# Mutating a minibinder against ribonuclease VapC

The target is the bacterial ribonuclease VapC.

Target sequence: MTSRSLLSAPRRPSHSDDRLTPRAVNVLVHAHRRDAPDHPKHRKWLEATLGADSAYGVSDLVLSGFLRVVTHPRVFREPTPLESALAFVHEVRDRPNAVEIVPGPRHWEIFTRLCRECGVRGNLVPDAWLAALAVESGCEWVTTDRDFARFPGLRWGHPLQAGLRPS

Starting binder sequence: MKSDEEKFEEFLEFERKYPKYFNLIVRSVHKAYRLLREEGSERHRRIFRAQIRHFYRSKREILEELS

Predicted complex (target, then binder):
């Protein structure tokens, strides 16, 4: 039995403002937006996760990043209305097997160690923060962003690529 | 066999003994047991048992790291 973390980030190389957004939101975006890549498969994966007996972790930082992306008029021609985006967030957040992930007593130590060992700087710092959440909690980090393979001790995987496990 | 309540008591003992060890499973076990007591559905019992099984796996790995 394995606990899983629901985290993903779209890369949005806009010209400045996305640098504070964690890069772990894109699995949720793909599961929510019908016009996102592989939406039906991501939606199916999410529904299976929400309905399972196993716990999954959610970060309010990732959920806030999801809200920013899907409601953003410069990201989507037809942004998600706020109330629809909030309804989706509540469905993911309010399940009996959903668990809020926040930094625990060892998170700062793990985070700073990852920064030193991987030469993390700038826009990668938020990624190290999220990686430390997953490492401390013992969760698999679920993302479409393969850049997370750089963090030692991080178990991670793509939700749709069960047969391909970089690490 | 241990009852669900006995399994939760053992979990609480571990949490008190190793307070600086944080794990998603610790938080998930607390939520799952609260929901089991409050609602008692078959789904909530299955979730609690799934979380407690994961706790025992994590406990073994943590204790091996300490030895």
């Amino acid at each position: 039995m394995t606990s899983r973390s629901l985290l993903s980030a779209p890369r949005r190389p806009s010209h400045s403002d996305d640098r504070l957004t964690p890069r772990a939101v894109n699995v949720l975006v793909h599961a929510h937006r019908r016009d996102a890549p592989d939406h039906p498969k991501h939606r199916k994966w999410l529904e299976a996760t929400l309905g399972a007996d196993s716990a999954y972790g959610v970060s309010d930082l990732v959920l806030s990043g999801f809200l920013r992306v899907v409601t953003h008029p410069r990201v989507f021609r037809e942004p998600t209305p706020l109330e629809s985006a909030l309804a989706f967030v509540h469905e993911v957040r309010d399940r009996p097997n959903a668990v809020e992930i926040v930094p625990g007593p060892r998170h700062w130590e793990i985070f700073t160690r990852l920064c030193r060992e991987c030469g993390v700087r700038g826009n990668l710092v938020p990624d190290a923060w999220l990686a430390a959440l997953a490492v401390e909690s013992g969760c698999e980090w679920v993302t479409t962003d393969r850049d997370f393979a750089r963090f030692p001790g991080l178990r991670w995987g793509h939700p749709l690529q069960a047969g391909l496990r970089p690490s | 066999m241990k009852s669900d309540e006995e399994k939760f008591e053992e979990f609480l003992e571990f949490e008190r003994k190793y307070p600086k060890y944080f794990n998603l499973i610790v938080r998930s076990v607390h939520k799952a047991y609260r929901l089991l007591r409050e609602e008692g559905s078959e789904r909530h019992r299955r979730i609690f048992r799934a979380q407690i099984r994961h706790f025992y796996r994590s406990k073994r790995e943590i204790l091996e790291e300490l030895s």

All structures and binding outcomes here are computer predictions, not laboratory measurements.

## Around target D53, A55 and P96

Problem: Binder K31 hydrogen-bonds to the backbone of target R95 and A98 and, like binder L35, rests against target P96. What does K31E/L35F do?

Solution: Predicted binding is much weaker, so the starting design remains the template, the best design so far. No reliable pose emerges. Glutamate probably cannot replace lysine as a donor to backbone carbonyls, though either mutation could contribute.

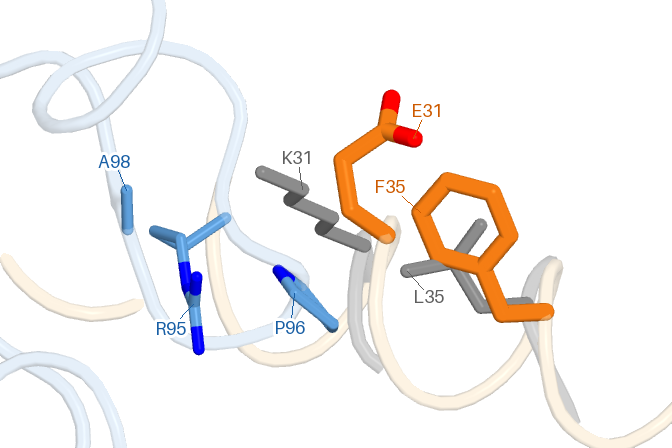
K31E/L35F overlaid on the template's pose, with old side chains gray, new ones orange, and target R95, P96 and A98 blue. The close-ups each come from a single predicted structure, whose polar contacts are dashed; the text counts only contacts that most of the models share.

Problem: Binder H44 grazes target P96, and binder A50 lies against target D53. How does H44F/A50V fare?

Solution: Predicted binding is about the same, and the template stays. F44 meets target P96 and V50 keeps the D53 contact, but binder R43 and I47 lose contacts, perhaps offsetting the added packing.

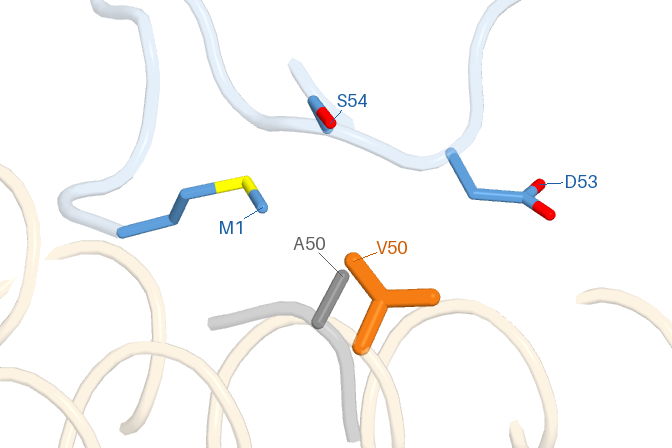
A50V beside target D53 and S54.

Problem: Binder Q51 hydrogen-bonds to the backbone of target D53 and touches A55, while binder H54 contacts target T2. What follows from Q51W/H54V?

Solution: The result is a large predicted loss, with no dependable pose. Tryptophan may be too bulky beside target A55, although its effect cannot be separated from that of H54V.

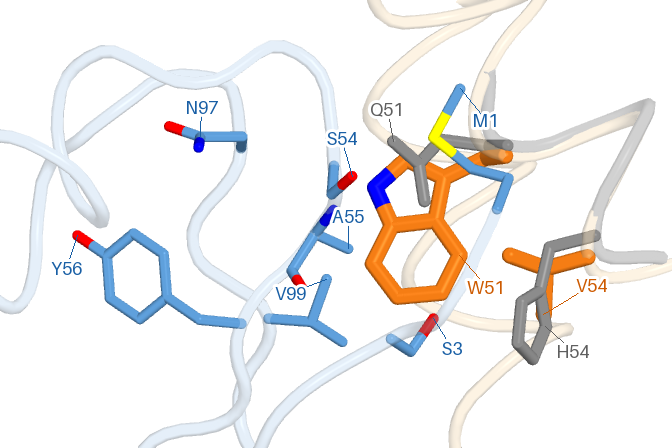
Q51W/H54V overlaid on the template's pose, near target S3, S54 and A55.

Problem: Binder N23 brushes target E136, S137 and G138. What happens with N23D/Q51M, which also replaces the glutamine beside target A55?

Solution: Predicted binding is weaker, and the binder's placement is uncertain. Aspartate might repel target E136, or methionine might fit poorly against the target backbone.

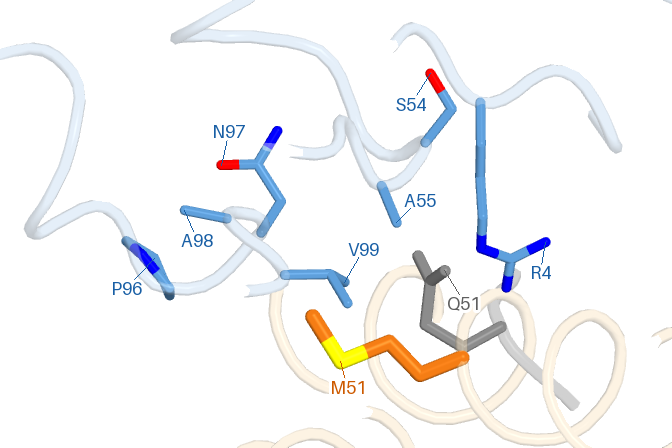
Q51M near target S54, A55 and N97.

## Around target P105, V99 and the N-terminus

Problem: Binder K20 makes only glancing contact with target P105. Does K20W change anything?

Solution: The prediction hardly moves, and the template is kept. Tryptophan also just skims target P105, so its ring probably buries little surface.

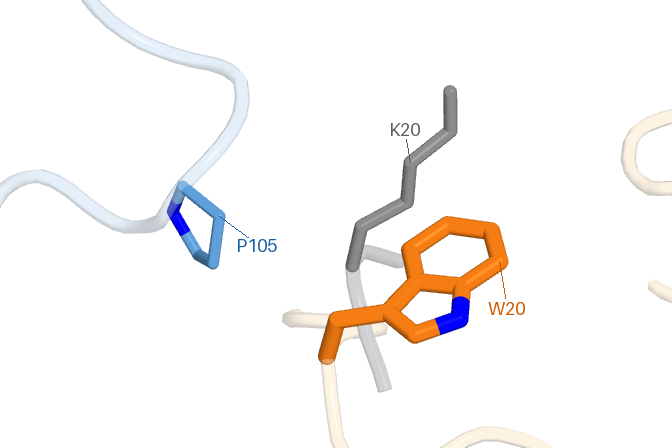
K20W beside target P105.

Problem: Binder F22 lies against target G104, P105 and E136, and binder Q51 contacts target D53 and A55. What does F22Q/Q51Y do?

Solution: Predicted binding is far weaker, and no trustworthy pose is found. A second aromatic residue at binder position 51 again accompanies a large loss, which suggests crowding, though F22Q may share responsibility.

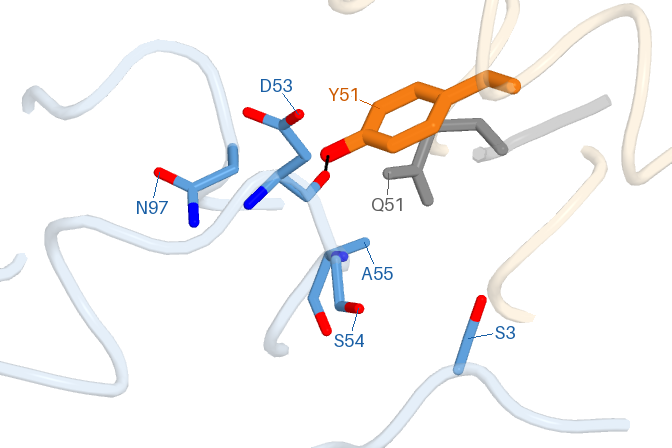
Q51Y near target D53, S54 and A55.

Problem: Binder L24 nestles against target V99, S137 and C139, with a backbone hydrogen bond to S137. How does L24F compare?

Solution: It brings a predicted gain and becomes the template. Phenylalanine keeps those neighbors and also reaches target A55, Y56, G57 and I101, probably filling this largely nonpolar patch more fully. Binder Q51 loses its hydrogen bond to target D53.

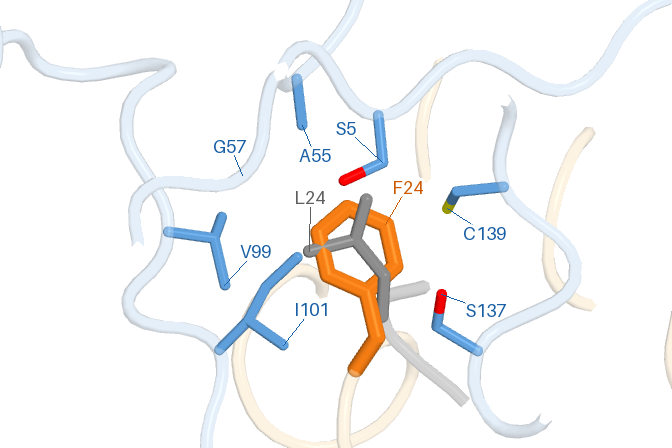
L24F among target A55, V99, I101 and C139.

Problem: Binder R57 lightly touches target M1 and T2. What comes of reversing its charge with R57E?

Solution: Predicted binding holds level, so the template stays. Glutamate makes no lasting target contact, suggesting that this position contributes little.

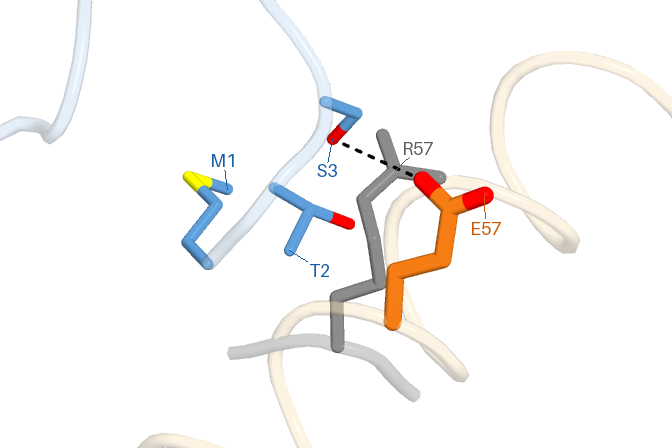
R57E near target M1, T2 and S3.

Problem: Binder Q51 now touches target A55 and hydrogen-bonds to its backbone, while binder R57 still grazes target M1 and T2. What about Q51A/R57E?

Solution: Predicted binding is stronger, and both mutations enter the template. Neither new residue holds a target contact, and binder R43 loses its bond to target G51. Since R57E alone is neutral, Q51A probably supplies the gain, perhaps by letting the helix settle without crowding.

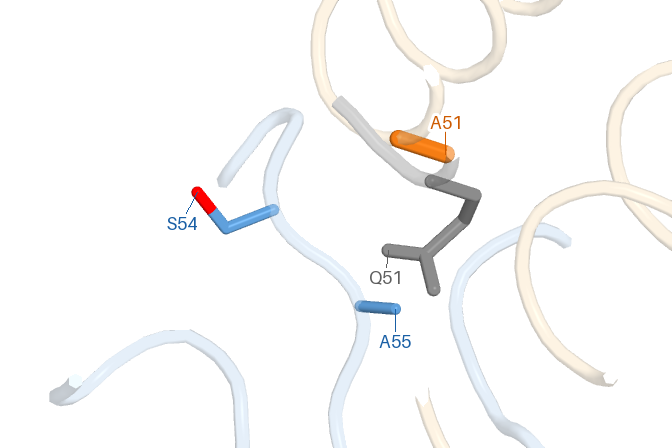
Q51A beside target S54 and A55.

Problem: Binder F24 covers the patch around target V99, and binder R46 forms a salt bridge with target D53. What is the effect of F24K/R46N?

Solution: There is little predicted change, and the template is retained. K24 touches target V99, I101 and S137, while N46 scarcely reaches D53. The pose shifts, bringing binder N23 against target S137 and G138 and binder I25 against target V99, which may compensate.

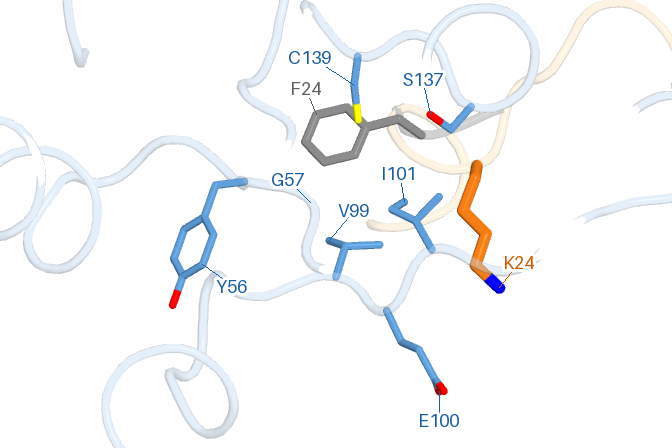
F24K among target V99, I101 and S137.

## The target's G51–D53 segment and the loops at P96 and P105

Problem: Binder R43 hydrogen-bonds to target N97 and the backbone of L50 and A52, pairs with D53 and lies near the like-charged R95. Binder E61 forms salt bridges with target R4 and R155. How does R43Y/E61F fare?

Solution: This variant gives a predicted loss. Y43 bonds to target R95 and touches P96, while F61 has no stable partner. Salt bridges appear from binder R27 and E65 to target E100 and R106, respectively, but apparently cannot replace the missing polar contacts.

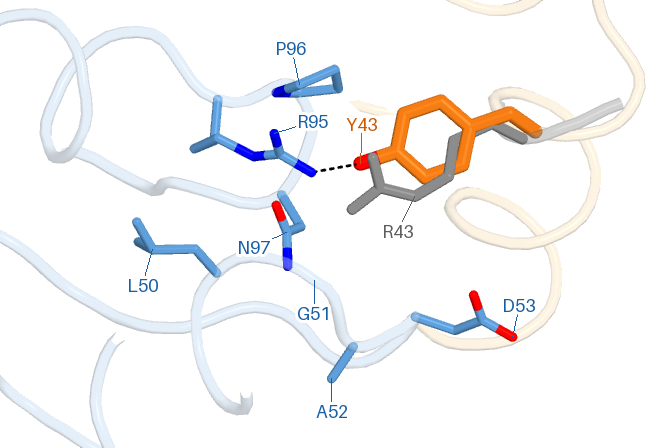
R43Y near target D53, R95 and P96.

Problem: Binder H54 hydrogen-bonds to target S3 and lies against S3 and R4. What happens with R43W/H54I, which also replaces the arginine bonded to target L50 and A52?

Solution: A large predicted loss follows, leaving the pose unresolved. Both mutations exchange hydrogen-bonding side chains for more hydrophobic ones, which probably suit these polar sites poorly.

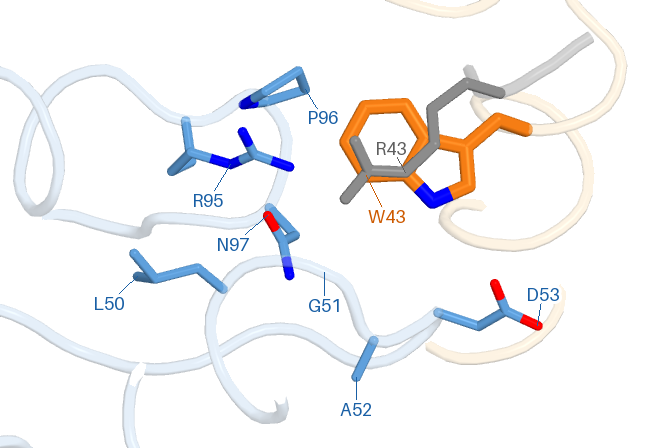
R43W near target L50, A52 and D53.

Problem: Binder K20 skims target P105, and binder L35 sits against target P96. What does K20G/L35F do?

Solution: Predicted binding weakens. Both contacts persist and binder R43 regains its bond to target G51, so the contacts do not explain the result. Glycine may destabilize the helix, or phenylalanine may fit less well.

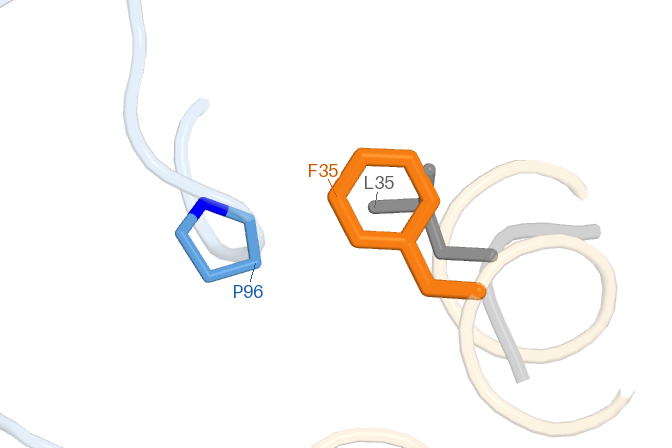
L35F beside target P96.

Problem: Binder I25 only just reaches target R4. Does I25A matter?

Solution: Predicted binding is essentially unchanged, and the template stays. A25 has no persistent target contact. Binder R43 gains a backbone bond to target G51 and loses its salt bridge with D53, possibly an even trade.

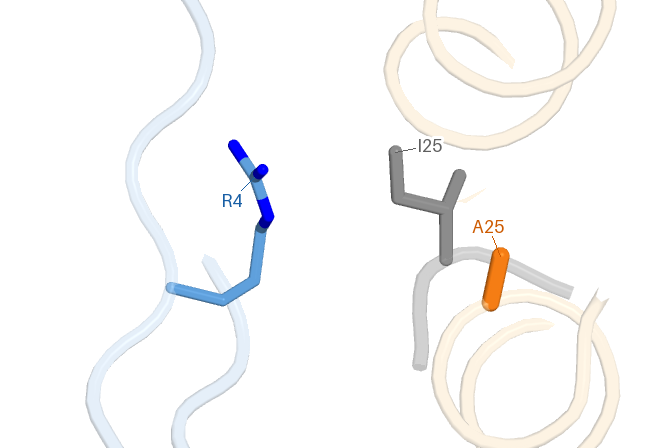
I25A beside target R4.

Problem: Binder F22 rests on target G104, P105 and E136, whereas binder V26 has no regular target partner. How does F22L/V26S compare?

Solution: The pair yields a predicted gain and joins the template. Neither new side chain steadily touches the target. Binder S28 now meets target V99, and binder R43 trades its salt bridge with target D53 for contact with G51. The binder may seat better, but the contacts offer no clear explanation, and neither mutation can be credited alone.

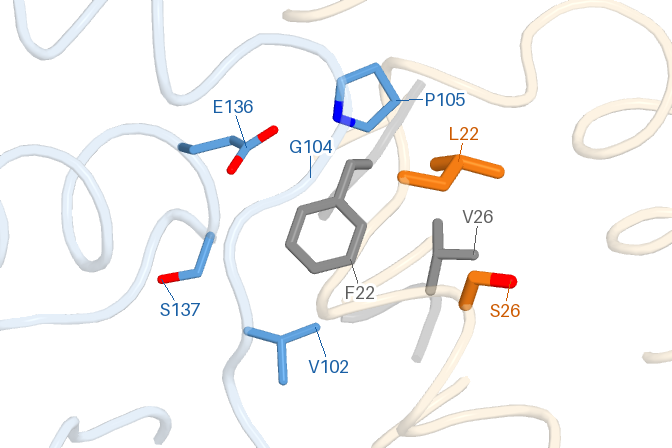
F22L/V26S near target G104, P105 and E136.

Problem: Binder I47 sits among target D53, P96 and N97. What follows from I47Y?

Solution: Binding is predicted to be weaker. Tyrosine keeps the same neighbors, but binder R43 loses its backbone bonds to target L50 and G51. The larger ring probably disturbs that arginine.

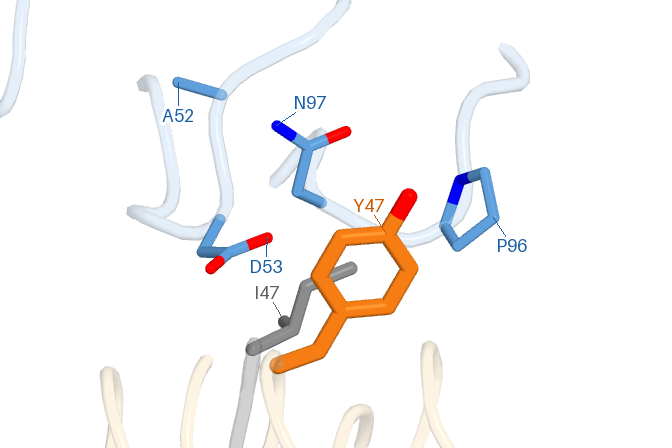
I47Y among target D53, P96 and N97.

Problem: Binder L35 leans on target P96, which binder H44 merely brushes. What does L35R/H44D do?

Solution: Neither a gain nor a loss is predicted, and the template stands. Both contacts remain much as before, perhaps because arginine's long hydrocarbon stem can substitute for leucine.

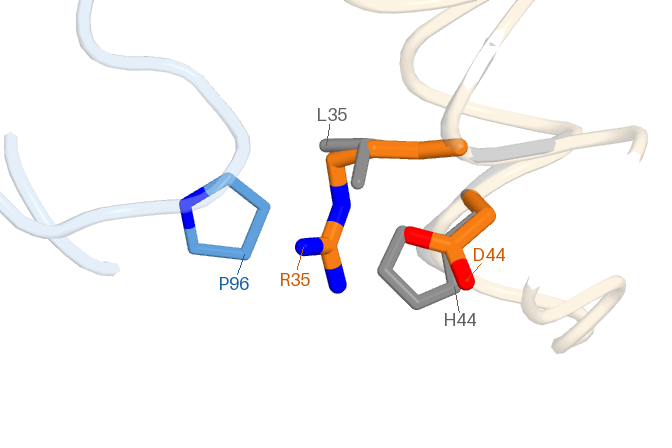
L35R/H44D beside target P96.

Problem: Binder R43 hydrogen-bonds to the backbone of target L50, G51 and A52, and binder R46 pairs with target D53. How does R43D/R46K fare?

Solution: The outcome is a predicted loss. D43 makes no sustained contact, K46 touches target D53 without a salt bridge, and binder H54 loses a hydrogen bond to target R4. A likely cause is that short, acidic aspartate cannot donate to backbone carbonyls, though R46K may contribute.

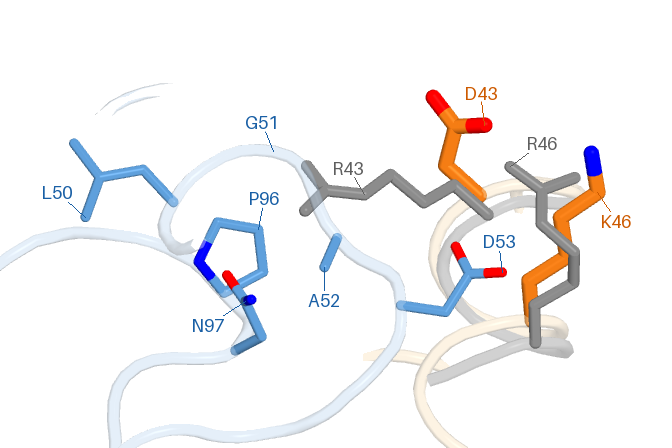
R43D/R46K near target L50, G51, A52 and D53.

## The whole interface

The best design carries F22L/L24F/V26S/Q51A/R57E, and its predicted binding is far stronger than that of the starting design.

Final binder sequence: MKSDEEKFEEFLEFERKYPKYLNFISRSVHKAYRLLREEGSERHRRIFRAAIRHFYESKREILEELS

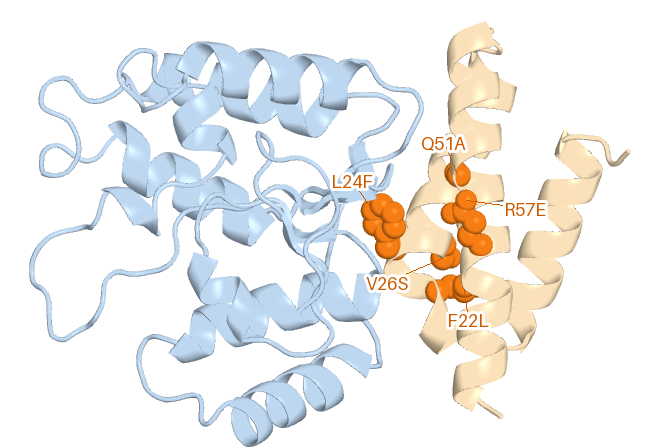
The final complex, with the target pale blue, the binder pale orange and side chains that differ from the start as orange spheres.

On the binder's second helix, the predictions favor phenylalanine over leucine at position 24, against target V99, I101 and C139, although lysine is tolerated alongside R46N in a shifted pose. The favored design also keeps polar partners: binder K31 for the backbone of target R95 and A98, binder R27 for target E100, and binder N23 for target V102 and E136. Binder L22 and S26 are favored as a pair.

On the third helix, the predictions favor arginine at 43 for the target's L50–A52 backbone, isoleucine over tyrosine at 47, and a small residue at 51. Binder R46 and H54 add polar contacts with target D53 and R4, respectively. The substitutions to avoid appear to be acidic residues at binder positions 31 and 43 and aromatic rings at 35, 43, 47 and 51, though of these only I47Y is tested alone.